Researcher: The target is the T6SS transcription factor RovC-like DNA binding domain-containing protein, possibly just one domain of it: MKPKVQDEVPWSDRVTAYDNEHFTVYMRLLDASADDASEDEMAQLVLGIDPVREPERARMAVRSHLGRANWMVTTGYKELFAR

The starting nanobody, numbered sequentially rather than by an antibody scheme, is: QVQLVESGGGLVQPGGSLRLSCAASGFDPESYATLIMGWFRQAPGQGLEAVAAIFITTGSTYYADSVKGRFTISRDNSKNTLYLQMNSLRAEDTAVYYCAAALEDKDTTGVKLSYWGQGTLVTVSS

Modeller: Every structure and outcome here is a computed prediction about the interface, and none is backed by a measurement.

Researcher: What does A100F, in the nanobody's CDR3, do?

Modeller: The mutant ranks worse than the starting design, which remains the current lead. A methyl group gives way to a large aromatic ring that needs far more room. Neither version can be placed on the target with confidence, though, so there are no reliable contacts to explain the difference.

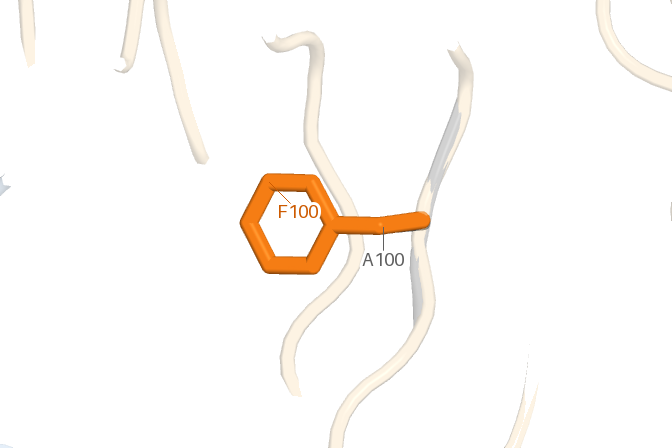
A100F with the old binder laid onto the new pose, the old side chain gray and the new one orange; target residues, blue in close-ups, are too distant to be drawn here. Throughout, dashed lines are the polar contacts of just the one model drawn; the description keeps to bonds found in a majority of the models.

Researcher: And F55V, in CDR2?

Modeller: The calculation disfavors it, so F55 stays. Valine is still hydrophobic, but it is shorter than phenylalanine and has no flat ring to lay against a partner. Lost packing surface is a plausible cause, but only a guess, since the binding mode is uncertain both before and after.

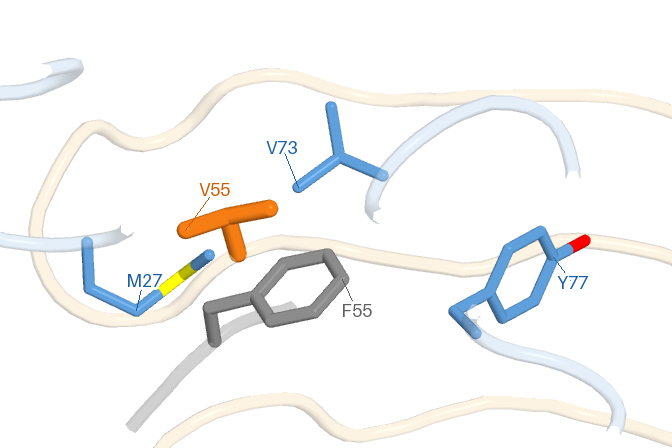
F55V, shown with target residues M27, V73 and Y77.

Researcher: How does A102V, in CDR3, fare?

Modeller: It ranks better and becomes the current lead. With alanine there is no dependable model of the complex, whereas the mutant takes up a defined position, with V102 against the target's L80 and F81. The two extra methyl groups of valine probably fill space beside these hydrophobic residues that alanine leaves empty.

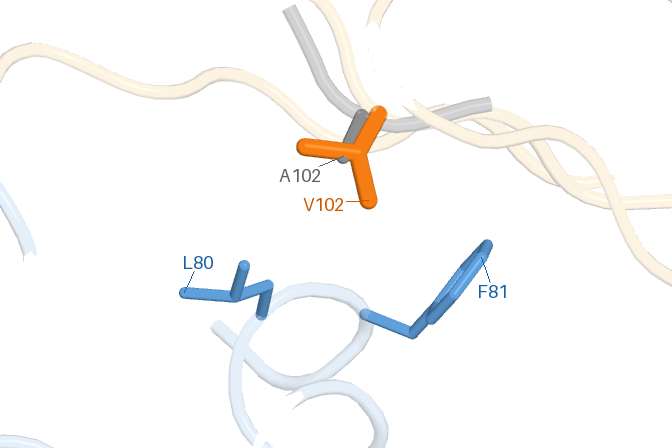
A102V beside the target's L80 and F81.

Researcher: What happens with I36F, in CDR1?

Modeller: That mutant ranks far worse, and I36 is kept. The isoleucine rests against two aromatic target residues, F23 and F81, and with phenylalanine in its place the nanobody can no longer be positioned reliably. Both side chains are hydrophobic, so the likely problem is shape: a rigid ring may not fit where a smaller, branched chain does.

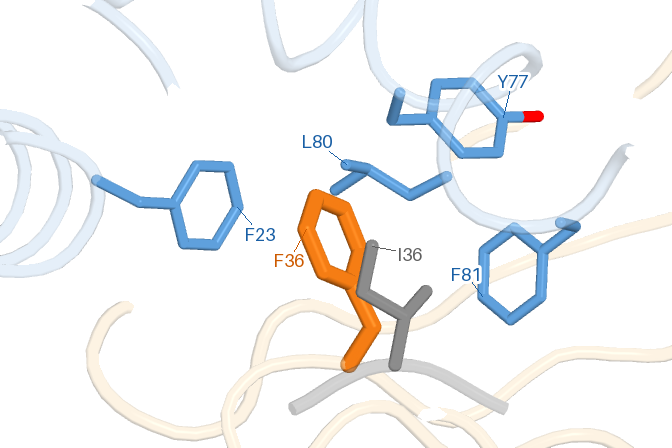
I36F among target residues F23, Y77, L80 and F81.

Researcher: S114D puts a negative charge into CDR3. What is the result?

Modeller: It is predicted to stabilize the complex and is carried forward. S114 contacts the target's F81. D114 keeps that contact, adds target A82 and forms a hydrogen bond to its backbone, as suits a carboxylate, which readily accepts bonds from backbone amides. The nanobody's framework residue L48 also comes against target R83. The gain may reflect a closer hold on the end of the target chain.

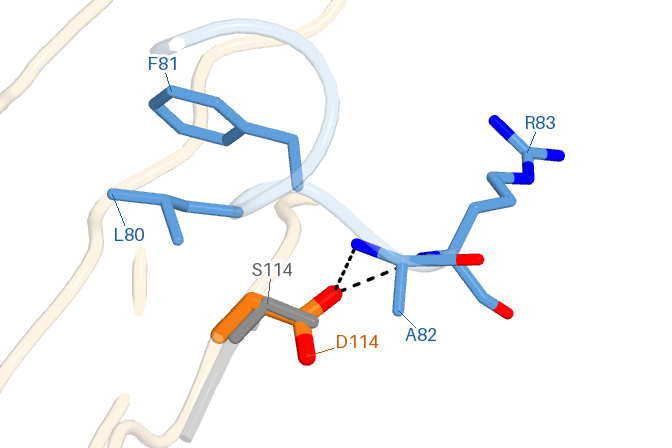
S114D with L80, F81, A82 and R83 of the target.

Researcher: What about T57I, in CDR2?

Modeller: The calculation favors it, and it joins the current lead. T57 only grazes the target's M27 and D31, while I57 sits against T24 and M27 on a target helix. Isoleucine keeps threonine's branched shape but has an ethyl group in place of the hydroxyl, and that longer nonpolar reach probably suits the methionine.

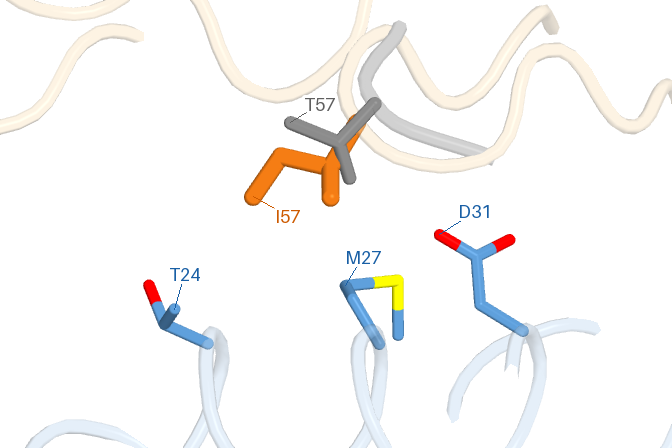
T57I near target residues T24, M27 and D31.

Researcher: Next door in CDR2, what does T58P do?

Modeller: It leaves the ranking about the same and is not adopted. T58 contacts the target's M27 and D31. Proline keeps both and adds L30, but the nanobody's I57 loses its contact with target T24. Proline restricts the backbone, so a small shift in the loop may be trading one contact for another.

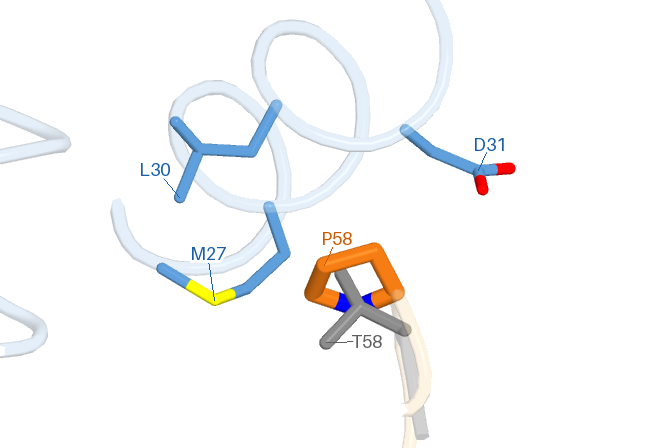
T58P alongside the target's M27, L30 and D31.

Researcher: Back in CDR3, how does V102Y compare?

Modeller: It is predicted to destabilize the complex, so valine stays. Tyrosine meets the same target residues, L80 and F81, but contacts disappear elsewhere: nanobody I57 parts from target T24, T109 from target E21, and K112 from target F23. The large ring probably nudges the whole nanobody out of position. Since valine also outranks alanine, a medium size seems to fit here.

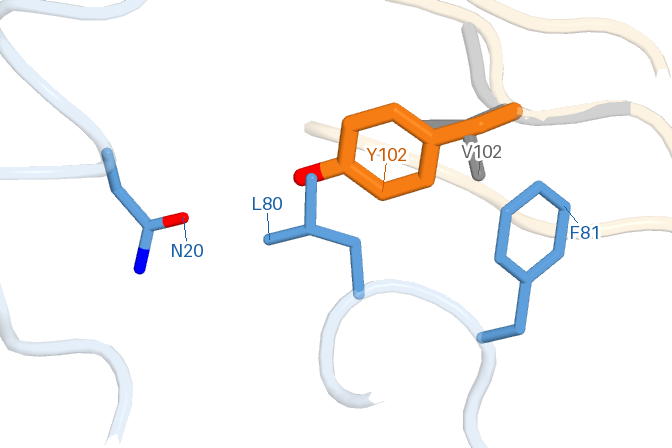
V102Y with target residues N20, L80 and F81.

Researcher: And A100Q, in the same loop?

Modeller: It ranks far worse than the current lead and is dropped. A100 lies against the target's F81, and with glutamine there is no longer a trustworthy placement of the nanobody. A long side chain with a polar amide is a poor match for a snug nonpolar contact. Phenylalanine is disfavored here too, in the starting design, which points to limited room rather than polarity alone.

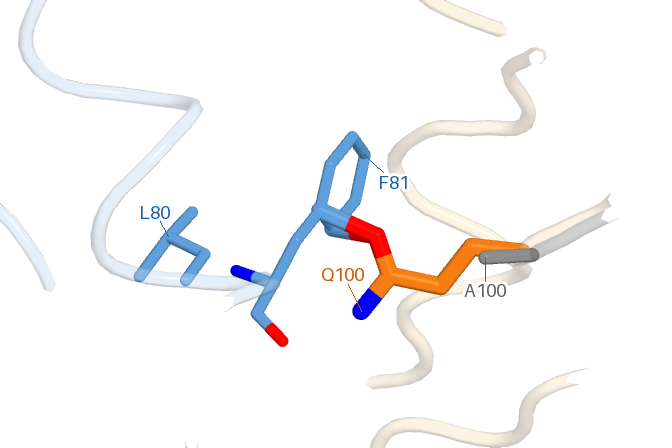
A100Q next to L80 and F81 of the target.

Researcher: D114N removes the charge at that CDR3 position. Does it matter?

Modeller: The ranking hardly moves, and D114 is retained. Asparagine still contacts the target's F81 and hydrogen-bonds to the A82 backbone, adding a bond to the L80 backbone but packing less against A82. Nanobody W116 gains a hydrogen bond to the backbone of target F81, while nanobody K112 loses touch with target L80. A neutral polar group appears to serve about as well as the charge.

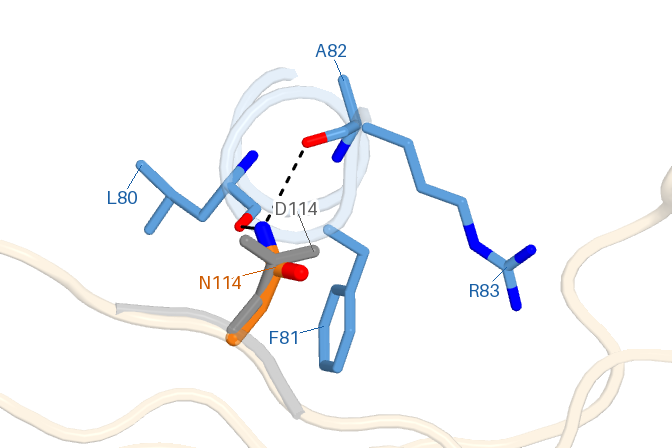
D114N and the target stretch L80, F81, A82 and R83.

Researcher: What comes of Y62R, in CDR2?

Modeller: This mutant ranks better and takes over as the current lead. Tyrosine lies against the target's T74, Y77 and K78, whereas arginine contacts only T74. An aromatic ring is exchanged for a flexible, positively charged chain that touches less of the target, so the contacts do not explain the improvement.

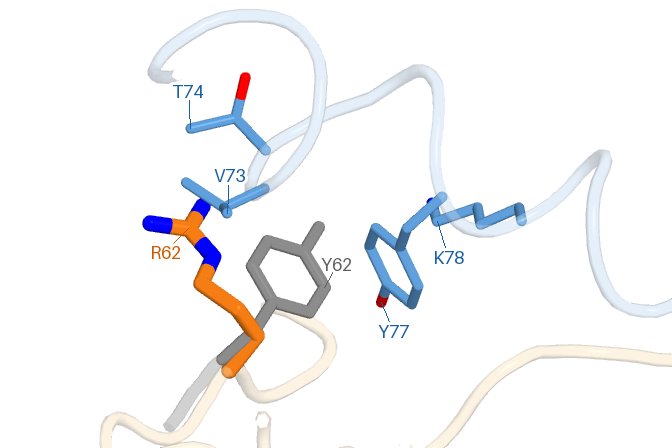
Y62R with target residues V73, T74, Y77 and K78.

Researcher: What if D114S restores the original serine in CDR3?

Modeller: The calculation is essentially indifferent, so aspartate stays. Serine contacts the target's F81 and, in this background, also hydrogen-bonds to the A82 backbone, while nanobody W116 gains a bond to the backbone of target F81. The earlier advantage of aspartate may therefore come from the bond to A82, which serine lacks in that earlier model but supplies here.

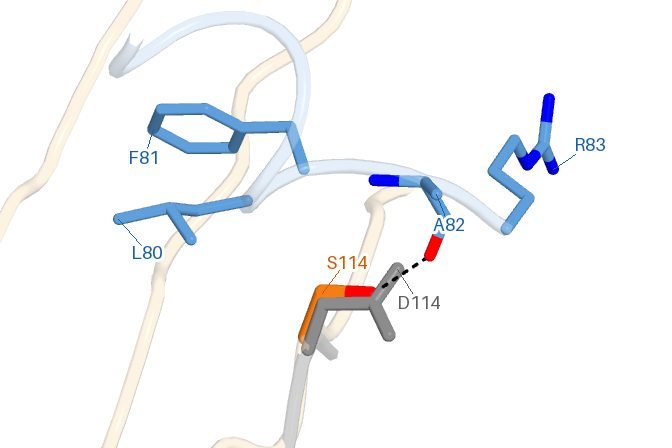
D114S beside the target's L80, F81, A82 and R83.

Researcher: How about G110Y, also in CDR3?

Modeller: It ranks about level with the current lead and is not kept. Glycine only brushes the target's N20 and E21. Tyrosine makes fuller contact with E21, but nanobody T109 loses its own contact with that residue, and nanobody F55 loses target M27. The ring seems to redistribute packing with no net benefit.

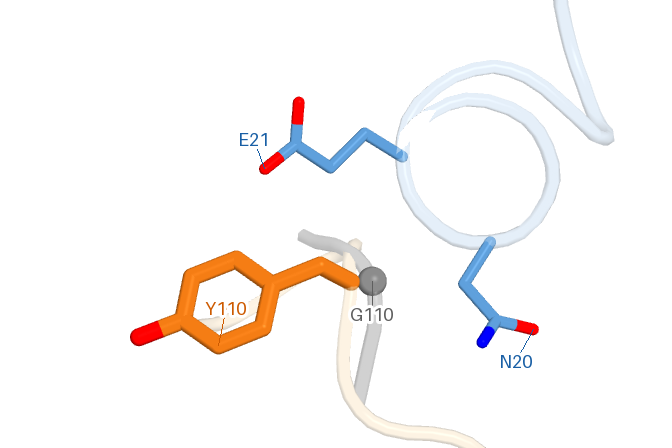
G110Y near target residues N20 and E21.

Researcher: In CDR2, what does R62I give?

Modeller: There is no appreciable change in rank, and arginine remains. Isoleucine keeps the contact with the target's T74 and adds Y77. An uncharged, branched side chain does about as well as arginine, which suggests that the positive charge is not essential.

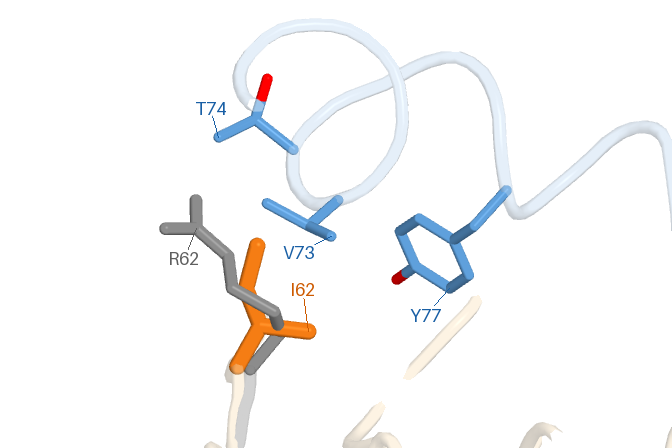
R62I with V73, T74 and Y77 of the target.

Researcher: And R62L, with the isomeric side chain?

Modeller: Leucine is disfavored by the calculation, leaving the current lead unchanged. It contacts the target's Y77 but gives up T74, which arginine, isoleucine and tyrosine all reach. Leucine branches one carbon farther from the backbone than isoleucine, and that difference in shape may cost it a useful contact with T74.

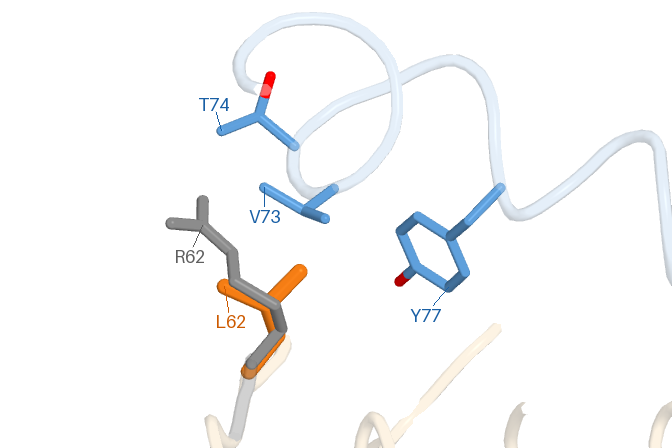
R62L shown with the target's V73, T74 and Y77.

Researcher: What is the effect of T58A, in CDR2?

Modeller: The mutation is predicted to stabilize the complex, and the current lead takes it on. Threonine contacts the target's M27 and D31, while alanine contacts M27 and L30. Nanobody I57 now also reaches target R28, although nanobody F55 loses target F23. Proline reaches L30 too, without benefit, so that contact alone is unlikely to be the reason. The small side chain may let the loop settle so that I57 lies more fully along the helix.

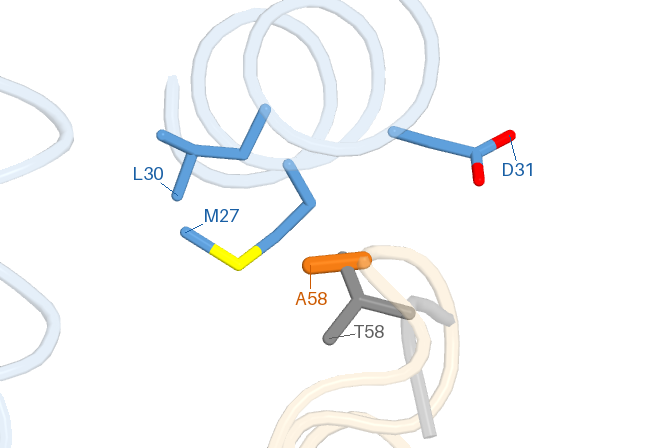
T58A alongside target residues M27, L30 and D31.

Researcher: How does its neighbor respond to I57W?

Modeller: That mutant ranks worse, so I57 is kept. Tryptophan meets the same target residues as isoleucine, namely T24, M27 and R28, so the contacts offer no clear explanation. Its bulky ring system gains no new partner and may be harder to accommodate against the helix.

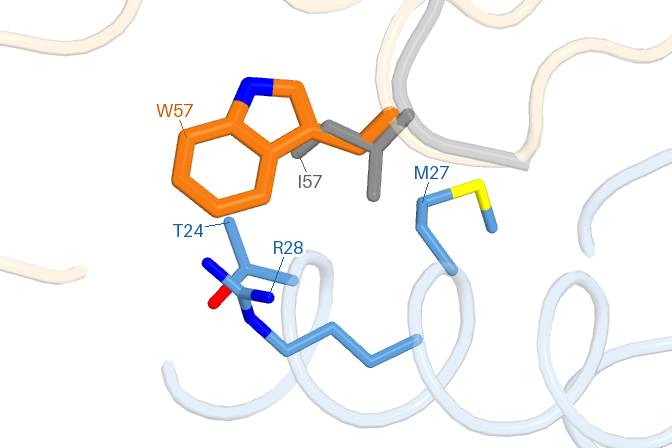
I57W with the target's T24, M27 and R28.

Researcher: And R62Y, returning that CDR2 position to tyrosine?

Modeller: The two rank about equally, and R62 stays. Tyrosine keeps the target's T74, regains Y77 and K78 and hydrogen-bonds to K78, while nanobody I36 picks up target Y77. These added contacts bring no predicted gain. Arginine's earlier advantage does not reappear either, so it may depend on the background, which now includes A58, or reflect uncertainty in the predictions.

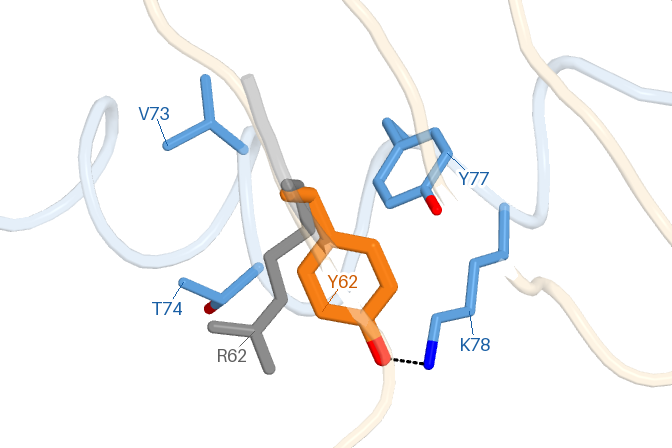
R62Y among target residues V73, T74, Y77 and K78.

Researcher: Which design ranks best overall?

Modeller: The one carrying T57I/T58A/Y62R/A102V/S114D. It ranks far better than the start, and its interface is predicted with confidence. Its sequence is: QVQLVESGGGLVQPGGSLRLSCAASGFDPESYATLIMGWFRQAPGQGLEAVAAIFIIAGSTRYADSVKGRFTISRDNSKNTLYLQMNSLRAEDTAVYYCAAVLEDKDTTGVKLDYWGQGTLVTVSS

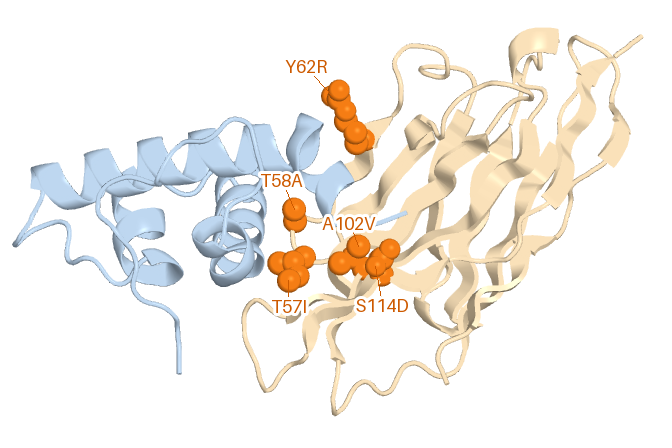
The whole final complex, with the target pale blue, the nanobody pale orange and the side chains that differ from the start as orange spheres.

Researcher: So what does this target want from a binder?

Modeller: The predictions favor a close hydrophobic fit around the target's F81 and the nearby L80 and F23. Nanobody I36, A100 and V102 surround F81 together with framework residues F40 and W116, while nanobody L35, I36 and K112 cover F23. Size appears critical here. Of the residues compared, the calculation prefers a small alanine at 100, a medium valine at 102 and a branched isoleucine at 36.

On the target helix bearing T24, M27, R28 and L30, it favors isoleucine at nanobody position 57 with alanine at 58. It also prefers phenylalanine to valine at 55, where the ring in the final model contacts the target's M27, V73 and Y77.

Other nanobody positions are more permissive. Position 114 suits a short polar side chain that hydrogen-bonds to the backbone of target A82, with aspartate, asparagine and serine ranking alike when they do. At 62, arginine, isoleucine and tyrosine all reach target T74, and arginine has no consistent edge.

The predictions argue against aromatic bulk at 36, 57, 100 and 102, glutamine at 100 and leucine at 62. They favor side chains that fit the available space while leaving the rest of the interface seated, and extra contacts alone do not ensure a better rank.